Engineer: The starting design is an antibody Fv against a bacterial protein, the transcriptional regulator HTH-type FeoC domain-containing protein.

Target sequence: MILTDIQVYLEKCGKISLAELALHFQMDANAMRPLLKRLIHKGRIRLMTGEKCTNCCNCASEMIEFYEWVGLSHS

Starting design: VH: EVQLVESGGGLVQPGGSLRLSCAASGFTFSYYIMNWVRQAPGKGLEWVSWISRDSSSIYYADSVKGRFTISRDNAKNSLSLQMNSLRDEDTAVYYCARQAPLPNTAAMDVWGQGTTVTVSS VL: DIQMTQSPSSVSASVGDRVTITCRASQGINKDVAWYQQKPGKAPKFLIYAASNLASGVPSRFSGSGSGTDFTLTISSLQPEDFATYYCLQDYEPTETFGGGTKVEIK

In silico complex, binder last:
């Protein structure tokens, strides 16, 4: 299941950008957002908007969407 | 004992505003997604809003979007609902509810007793 | 928006009866259904999550099943404390939706 595969990959990575997720799964970024929102809703991951790309080649003001694994560690 | 206690309900005229609060105790509040759910007199349950642990993700029912604002203060173990532009159909008991720490669900396991909001002309 | 259509709206039953309540989703939602019990004047009580898992402390006479669009809550042998209104909830999408409720009444 694609949602399970995304969850497993996020758990492994800890923190990953939407762009990198889209490349890994060979999916359009806009198609991934609904799936990631379901994982946020279940409390598995969190969205970290506003993170800037550090050490990127002059990313223009990039408000990079990052997702961080949070799991059930507090349950 | 895990507890949620709502407050701030009352009588308000249409177009008015009201702020609800929910005090949490007996658990680590900052670890949980929190919800508001309402129930109009003699009617069913209606989910209103939820907020993520750090407030980075917030969702609203279409019926309240643009008028209601959910917020939390993790230092004070409190959840809030600011309700603006109130309408007759917002009359309900408002419940604060904690998302269950269980796999594959966003269901709510702990509920408060509710606070009553009456919007009447 | 995912609509949850609950049926029947009410059922009259006797103690010891088997009661079955259904919810139908307007689209496939995998097993992303929870069930709640509510008595008058009280907050809802969490019964079942992910279609079929009993919440802590829920008696084994309660069971849930279903996947996709059709879901059921079953009370195998109705007890006096089970007379209440029951709600399903979809938690498939971030915008959650309750069913309309099913009132279980004494015959």

How does it sit?

Analyst: All structures and binding outcomes here are computed judgements from a predictive model, not measurements. Numbering is sequential along each chain, with HC and LC marking the binder's heavy and light chains.

The Fv sits on the target's helical stretch from Lys37 to Lys42. HC Trp50, HC Ala106, LC Pro94 and LC Glu96 surround target His41, while HC Tyr59 lies against target Lys37. Acidic binder residues form salt bridges with target Arg38, Lys42 and Arg46, and HC loops reach the target's C-terminal tail.

Engineer: What does HC Pro101→Gln do to binding?

Analyst: It is predicted to strengthen binding. In CDR-H3, proline rests against target Ser75. Glutamine instead lies against target Ser73 and hydrogen-bonds to its backbone, and HC Tyr31 also gains contact there. A flexible polar side chain may suit this exposed loop backbone. This becomes the working design.

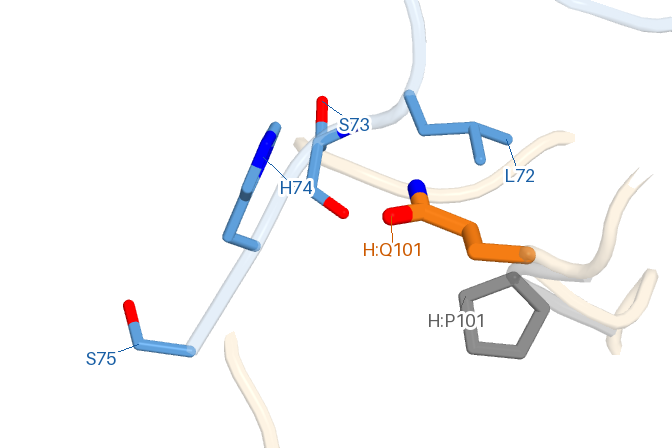
HC Pro101→Gln, with the old side chain gray, the new one orange and target Leu72, Ser73, His74 and Ser75 blue. Only one of the repeated predictions is pictured each time, with dashes for its possible hydrogen bonds; the text goes by what most predictions agree on, which may be fewer bonds.

Engineer: True or false: LC Glu93→Asp strengthens binding to the target.

Analyst: False; predicted binding is essentially unchanged. The CDR-L3 glutamate makes a backbone hydrogen bond to target His41, whereas aspartate only grazes that residue. The charge is preserved, and the bond seems to matter little. The working design keeps glutamate.

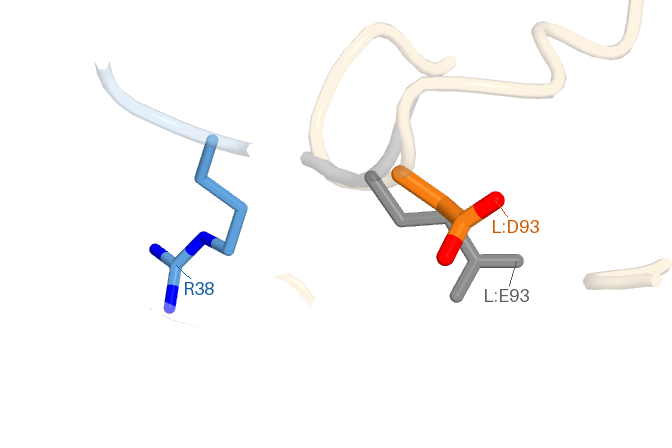
LC Glu93→Asp, shown with target Arg38.

Engineer: How would you characterise the impact of HC Tyr31→Asn + HC Ile33→Ala + LC Thr95→His on the bound state?

Analyst: The modelled bound state is stabilised. In CDR-H1, position 31 gives up its contact with target Ser73, and position 33 its faint touch on target Ile40, His41 and Gly43. LC position 95 has no lasting contact before or after. HC Gln101 also lets go of target Ser73, and LC Glu93 loses its backbone hydrogen bond. These losses don't explain the gain, and no single replacement can be credited. All three enter the working design.

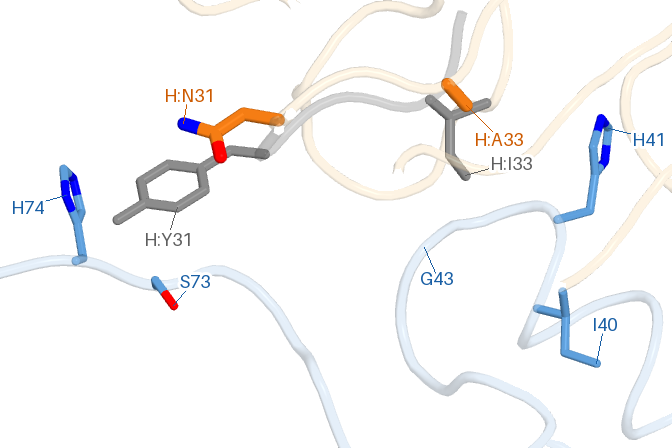
HC Tyr31→Asn + HC Ile33→Ala, with target Ile40, His41, Gly43, Ser73 and His74.

Engineer: Does HC Ala106→Met leave the target bound more firmly than the working design does?

Analyst: No, far less firmly, by prediction. This CDR-H3 alanine fits against target His41 and Lys42, and with methionine the Fv cannot be placed reliably. There is probably too little room for a long side chain so close to the helix. Alanine stays.

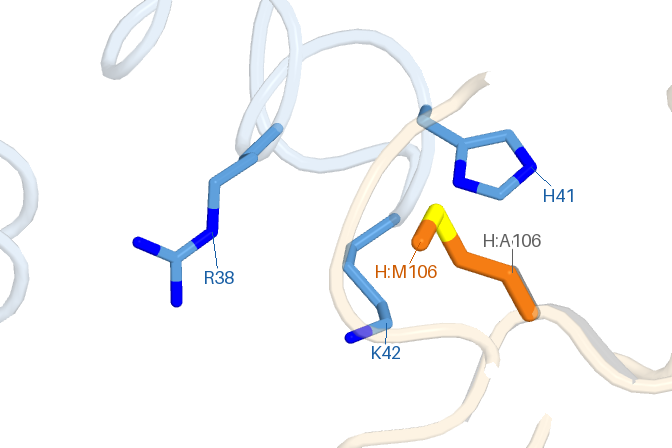
HC Ala106→Met laid onto the earlier design's pose, with target Arg38, His41 and Lys42.

Engineer: Does the HC Asp54→Asn + HC Ser56→Asn + HC Asn104→Asp design retain less affinity than the working design?

Analyst: Yes, it is expected to retain far less. In CDR-H2, HC Asp54 forms a salt bridge with target Arg46, while HC Ser56 brushes target Arg46 and Leu47. HC Asn104, in CDR-H3, skims target Lys42 and Arg44. The new design has no dependable binding arrangement and is dropped. Neutralising the aspartate is a plausible cause, though the replacements cannot be separated.

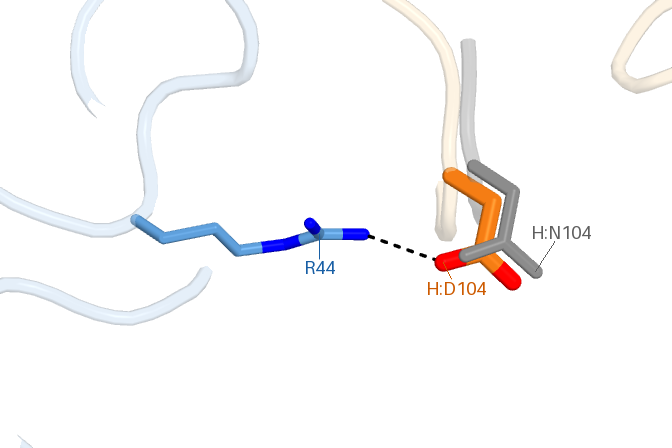
HC Asn104→Asp, shown with target Arg44.

Engineer: What would you expect LC Asp32→Gly to do to binding strength, if anything?

Analyst: Probably weaken it greatly. The CDR-L1 aspartate makes a salt bridge with target Lys42, and with glycine the model settles on no clear complex. Glycine removes the lysine's charge partner and may also loosen the loop. Aspartate remains.

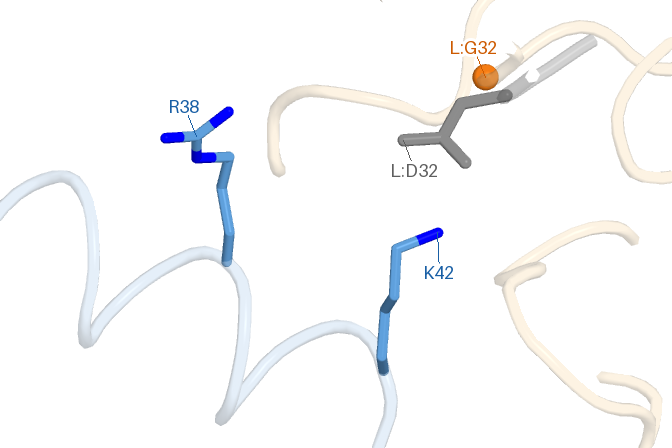
LC Asp32→Gly, with target Arg38 and Lys42.

Engineer: What does HC Tyr59→Lys do to binding?

Analyst: It sharply weakens predicted binding. The CDR-H2 tyrosine lies against target Lys37, whereas the lysine design has no trustworthy placement. An aromatic ring can cover a lysine's hydrocarbon stem, so the replacement likely trades useful packing for repulsion between positive charges. It is not kept.

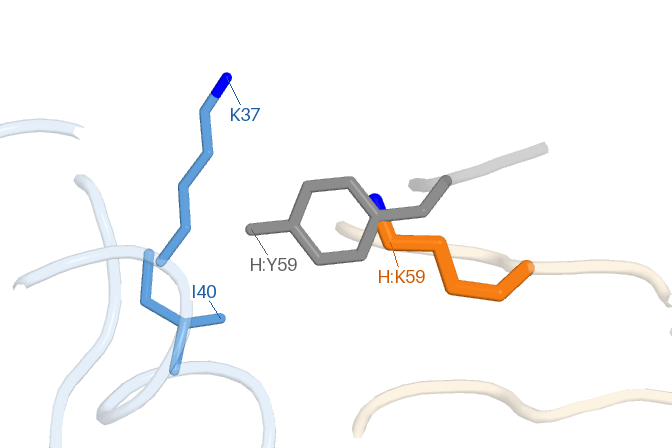
HC Tyr59→Lys, with target Lys37 and Ile40.

Engineer: True or false: LC Glu96→Tyr strengthens binding to the target.

Analyst: False; computed binding gets much weaker. This CDR-L3 glutamate presses against target His41 and hydrogen-bonds to it. With tyrosine, the binding geometry becomes uncertain. A carboxylate is a good partner for histidine, and the bulky ring probably cannot reproduce that fit. Glutamate stays.

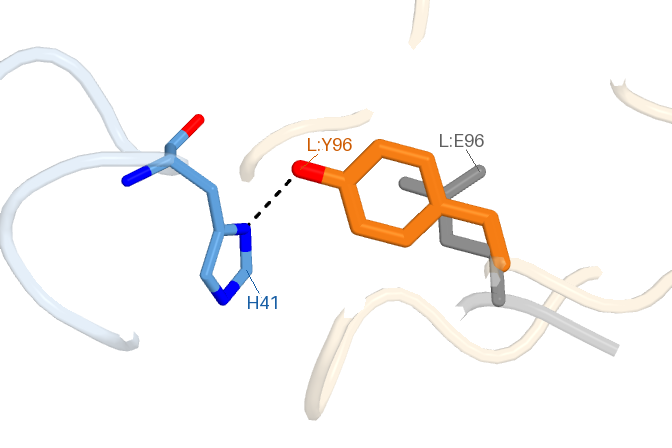
LC Glu96→Tyr, shown with target His41.

Engineer: How would you characterise the impact of HC Tyr59→Trp + LC Asp91→His + LC Pro94→Gln on the bound state?

Analyst: It is strongly destabilised in the model. Beforehand, HC Tyr59 meets target Lys37, while in CDR-L3, LC Asp91 makes a backbone hydrogen bond to target Lys42 and LC Pro94 sits against target Lys37 and His41. Afterwards the Fv docks differently: tryptophan grazes target Val8, histidine grazes target Lys12, and glutamine makes a backbone hydrogen bond to that lysine. Together the replacements apparently spoil the fit to the original helix, and none is carried forward.

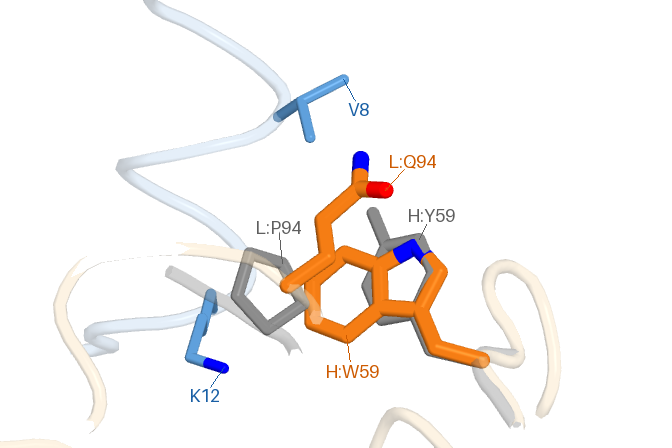
LC Pro94→Gln + HC Tyr59→Trp, with the old binder laid onto the new pose and target Val8 and Lys12 drawn.

Engineer: Does HC Ala33→Ile + HC Gln101→Pro + LC His95→Thr leave the target bound more firmly?

Analyst: No, the prediction is less firmly. These replacements restore starting residues at positions currently without stable target contacts. Isoleucine lightly touches target Ile40, His41 and Gly43, proline brushes target Leu72, and threonine stays clear. HC Arg53 gains a hydrogen bond to the backbone of target Gly43 and contact with target Val70, and LC Glu93 regains its backbone bond to target His41. The added contacts don't account for the decline. The working design stands.

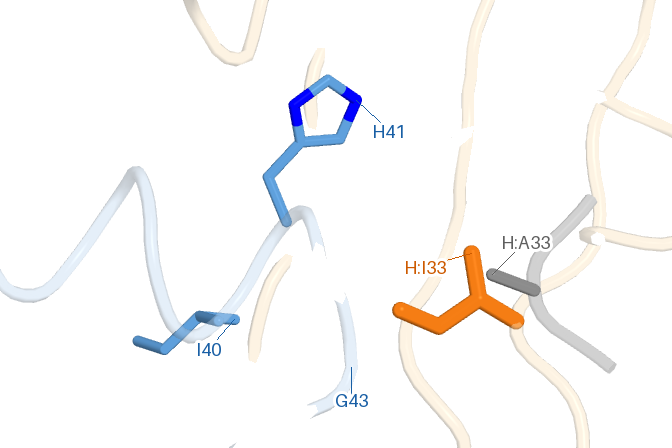
HC Ala33→Ile, with target Ile40, His41 and Gly43.

Engineer: Does the HC Trp50→Tyr design retain less affinity than the working design?

Analyst: Yes, its predicted affinity is much lower. The CDR-H2 tryptophan covers target Ile40 and His41, and tyrosine yields no convincing docked structure. Although still aromatic, the smaller ring may be unable to span both residues. Tryptophan is retained.

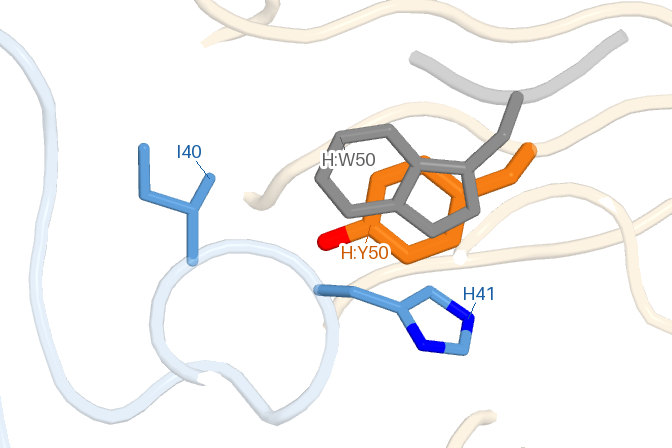
HC Trp50→Tyr, with target Ile40 and His41.

Engineer: What would you expect LC Pro94→Leu to do to binding strength?

Analyst: Probably weaken it severely. Proline nestles against target Lys37 and His41, while leucine leaves the Fv's position unresolved. Proline's compact ring restricts the backbone, so it may both fit the helix and hold CDR-L3 in shape. That also fits the earlier design with glutamine here, although it carried other replacements. Proline stays.

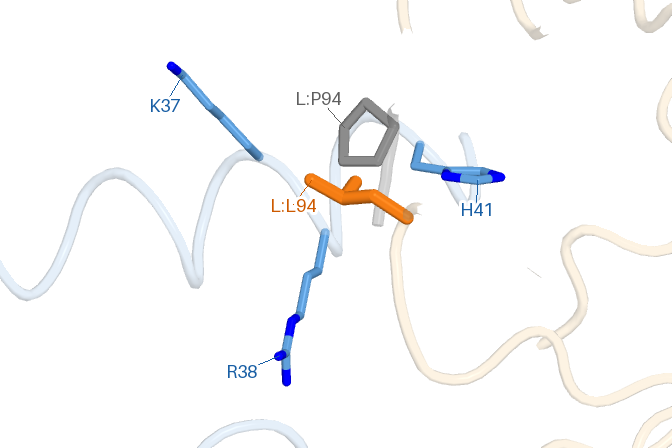
LC Pro94→Leu, with target Lys37, Arg38 and His41.

Engineer: What does HC Arg53→Leu + HC Tyr59→Ser + HC Pro103→Trp do to binding?

Analyst: It greatly weakens modelled binding. In CDR-H2, leucine only skims target Val70, as arginine does, and serine loses tyrosine's contact with target Lys37. In CDR-H3, tryptophan reaches target Gln7 and His74 where proline has no regular partner, and HC Leu102 gains a backbone hydrogen bond to target Arg44. Losing the ring at HC position 59 may outweigh those additions, but its effect is not isolated. The design is set aside.

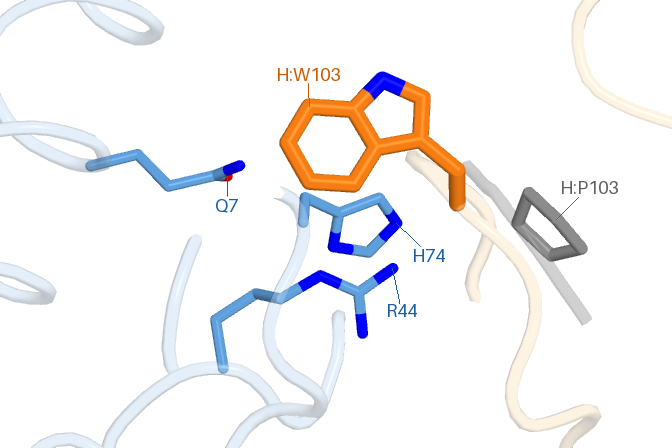
HC Pro103→Trp, with target Gln7, Arg44 and His74.

Engineer: True or false: HC Ser56→Trp strengthens binding to the target.

Analyst: False; binding is predicted to weaken. Serine sits just within reach of target Arg46 and Leu47, whereas tryptophan leans on target Thr49. The new contact doesn't explain the loss, though extra bulk might strain CDR-H2 beside the target strand. Serine remains.

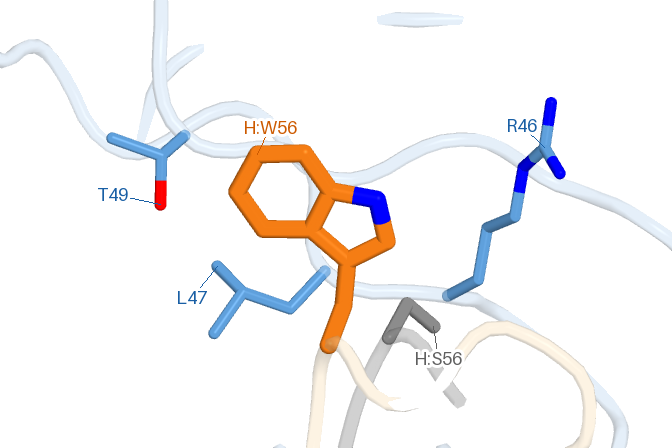
HC Ser56→Trp, with target Arg46, Leu47 and Thr49.

Engineer: How would you characterise the impact of HC Thr105→Trp on the bound state?

Analyst: The computed bound state is heavily destabilised. Threonine has only glancing contact with target Lys42 and Arg44, yet tryptophan leaves no well-defined complex. The large ring may crowd the target or reshape CDR-H3 next to HC Ala106. The working design keeps threonine.

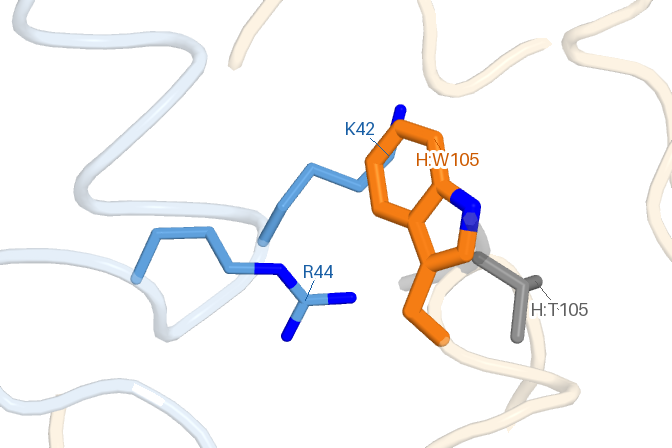
HC Thr105→Trp laid onto the earlier design's pose, with target Lys42 and Arg44.

Engineer: Does HC Tyr59→Phe leave the target bound more firmly than the working design does?

Analyst: Yes, it is predicted to bind more firmly. Phenylalanine keeps the contact with target Lys37 and adds target Ile40, while LC Pro94 gains contact with target Arg38. Removing the hydroxyl may let the ring settle against the nonpolar isoleucine. A preference for a ring of this size would also fit the losses with lysine and, in combined designs, serine and tryptophan. This becomes the working design.

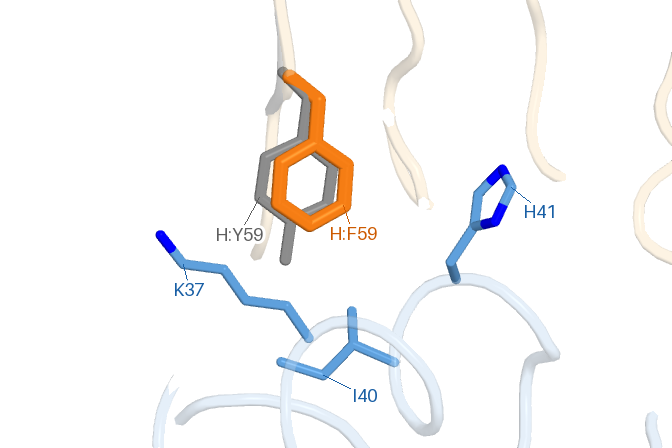
HC Tyr59→Phe, with target Lys37, Ile40 and His41.

Engineer: Which design is best overall?

Analyst: The one carrying HC Tyr31→Asn + HC Ile33→Ala + HC Tyr59→Phe + HC Pro101→Gln + LC Thr95→His. Its predicted binding is far better than the starting design's, with moderate confidence in the interface.

Final design: VH: EVQLVESGGGLVQPGGSLRLSCAASGFTFSNYAMNWVRQAPGKGLEWVSWISRDSSSIFYADSVKGRFTISRDNAKNSLSLQMNSLRDEDTAVYYCARQAQLPNTAAMDVWGQGTTVTVSS VL: DIQMTQSPSSVSASVGDRVTITCRASQGINKDVAWYQQKPGKAPKFLIYAASNLASGVPSRFSGSGSGTDFTLTISSLQPEDFATYYCLQDYEPHETFGGGTKVEIK

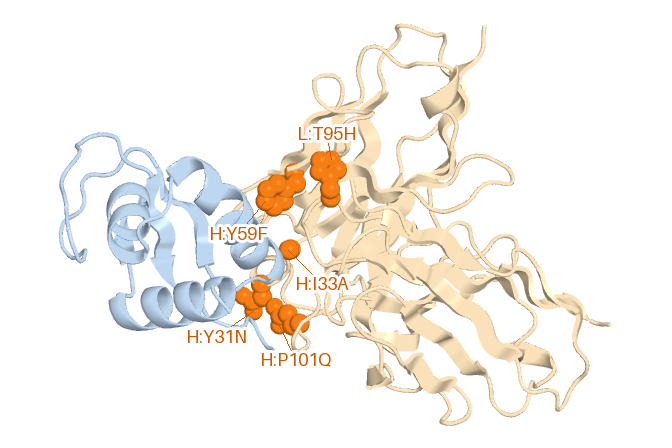
The whole final complex, with the target pale blue, the binder pale orange and side chains that differ from the start as orange spheres.

Engineer: What does this target want from a binder?

Analyst: The predictions favor a close fit around the target helix from Lys37 to Lys42: a broad tryptophan at HC 50, phenylalanine at HC 59, a small alanine at HC 106 and proline at LC 94. They also favor acidic partners, with LC Asp32 for target Lys42, LC Glu96 for target His41 and, less certainly, HC Asp54 for target Arg46.

Hydrogen bonds from HC Gln99, LC Asp91 and LC Tyr92 support this site, though their individual worth is untested. Glutamine is preferred to proline at HC 101, where it touches target Ser73 in the final design.

The predictions argue against removing those acidic partners, putting a positive charge beside target Lys37, shrinking HC Trp50, or adding bulk at HC 56, 105 and 106 or LC 94 and 96. They favor preserving the fit at the helix over collecting extra contacts at its edges.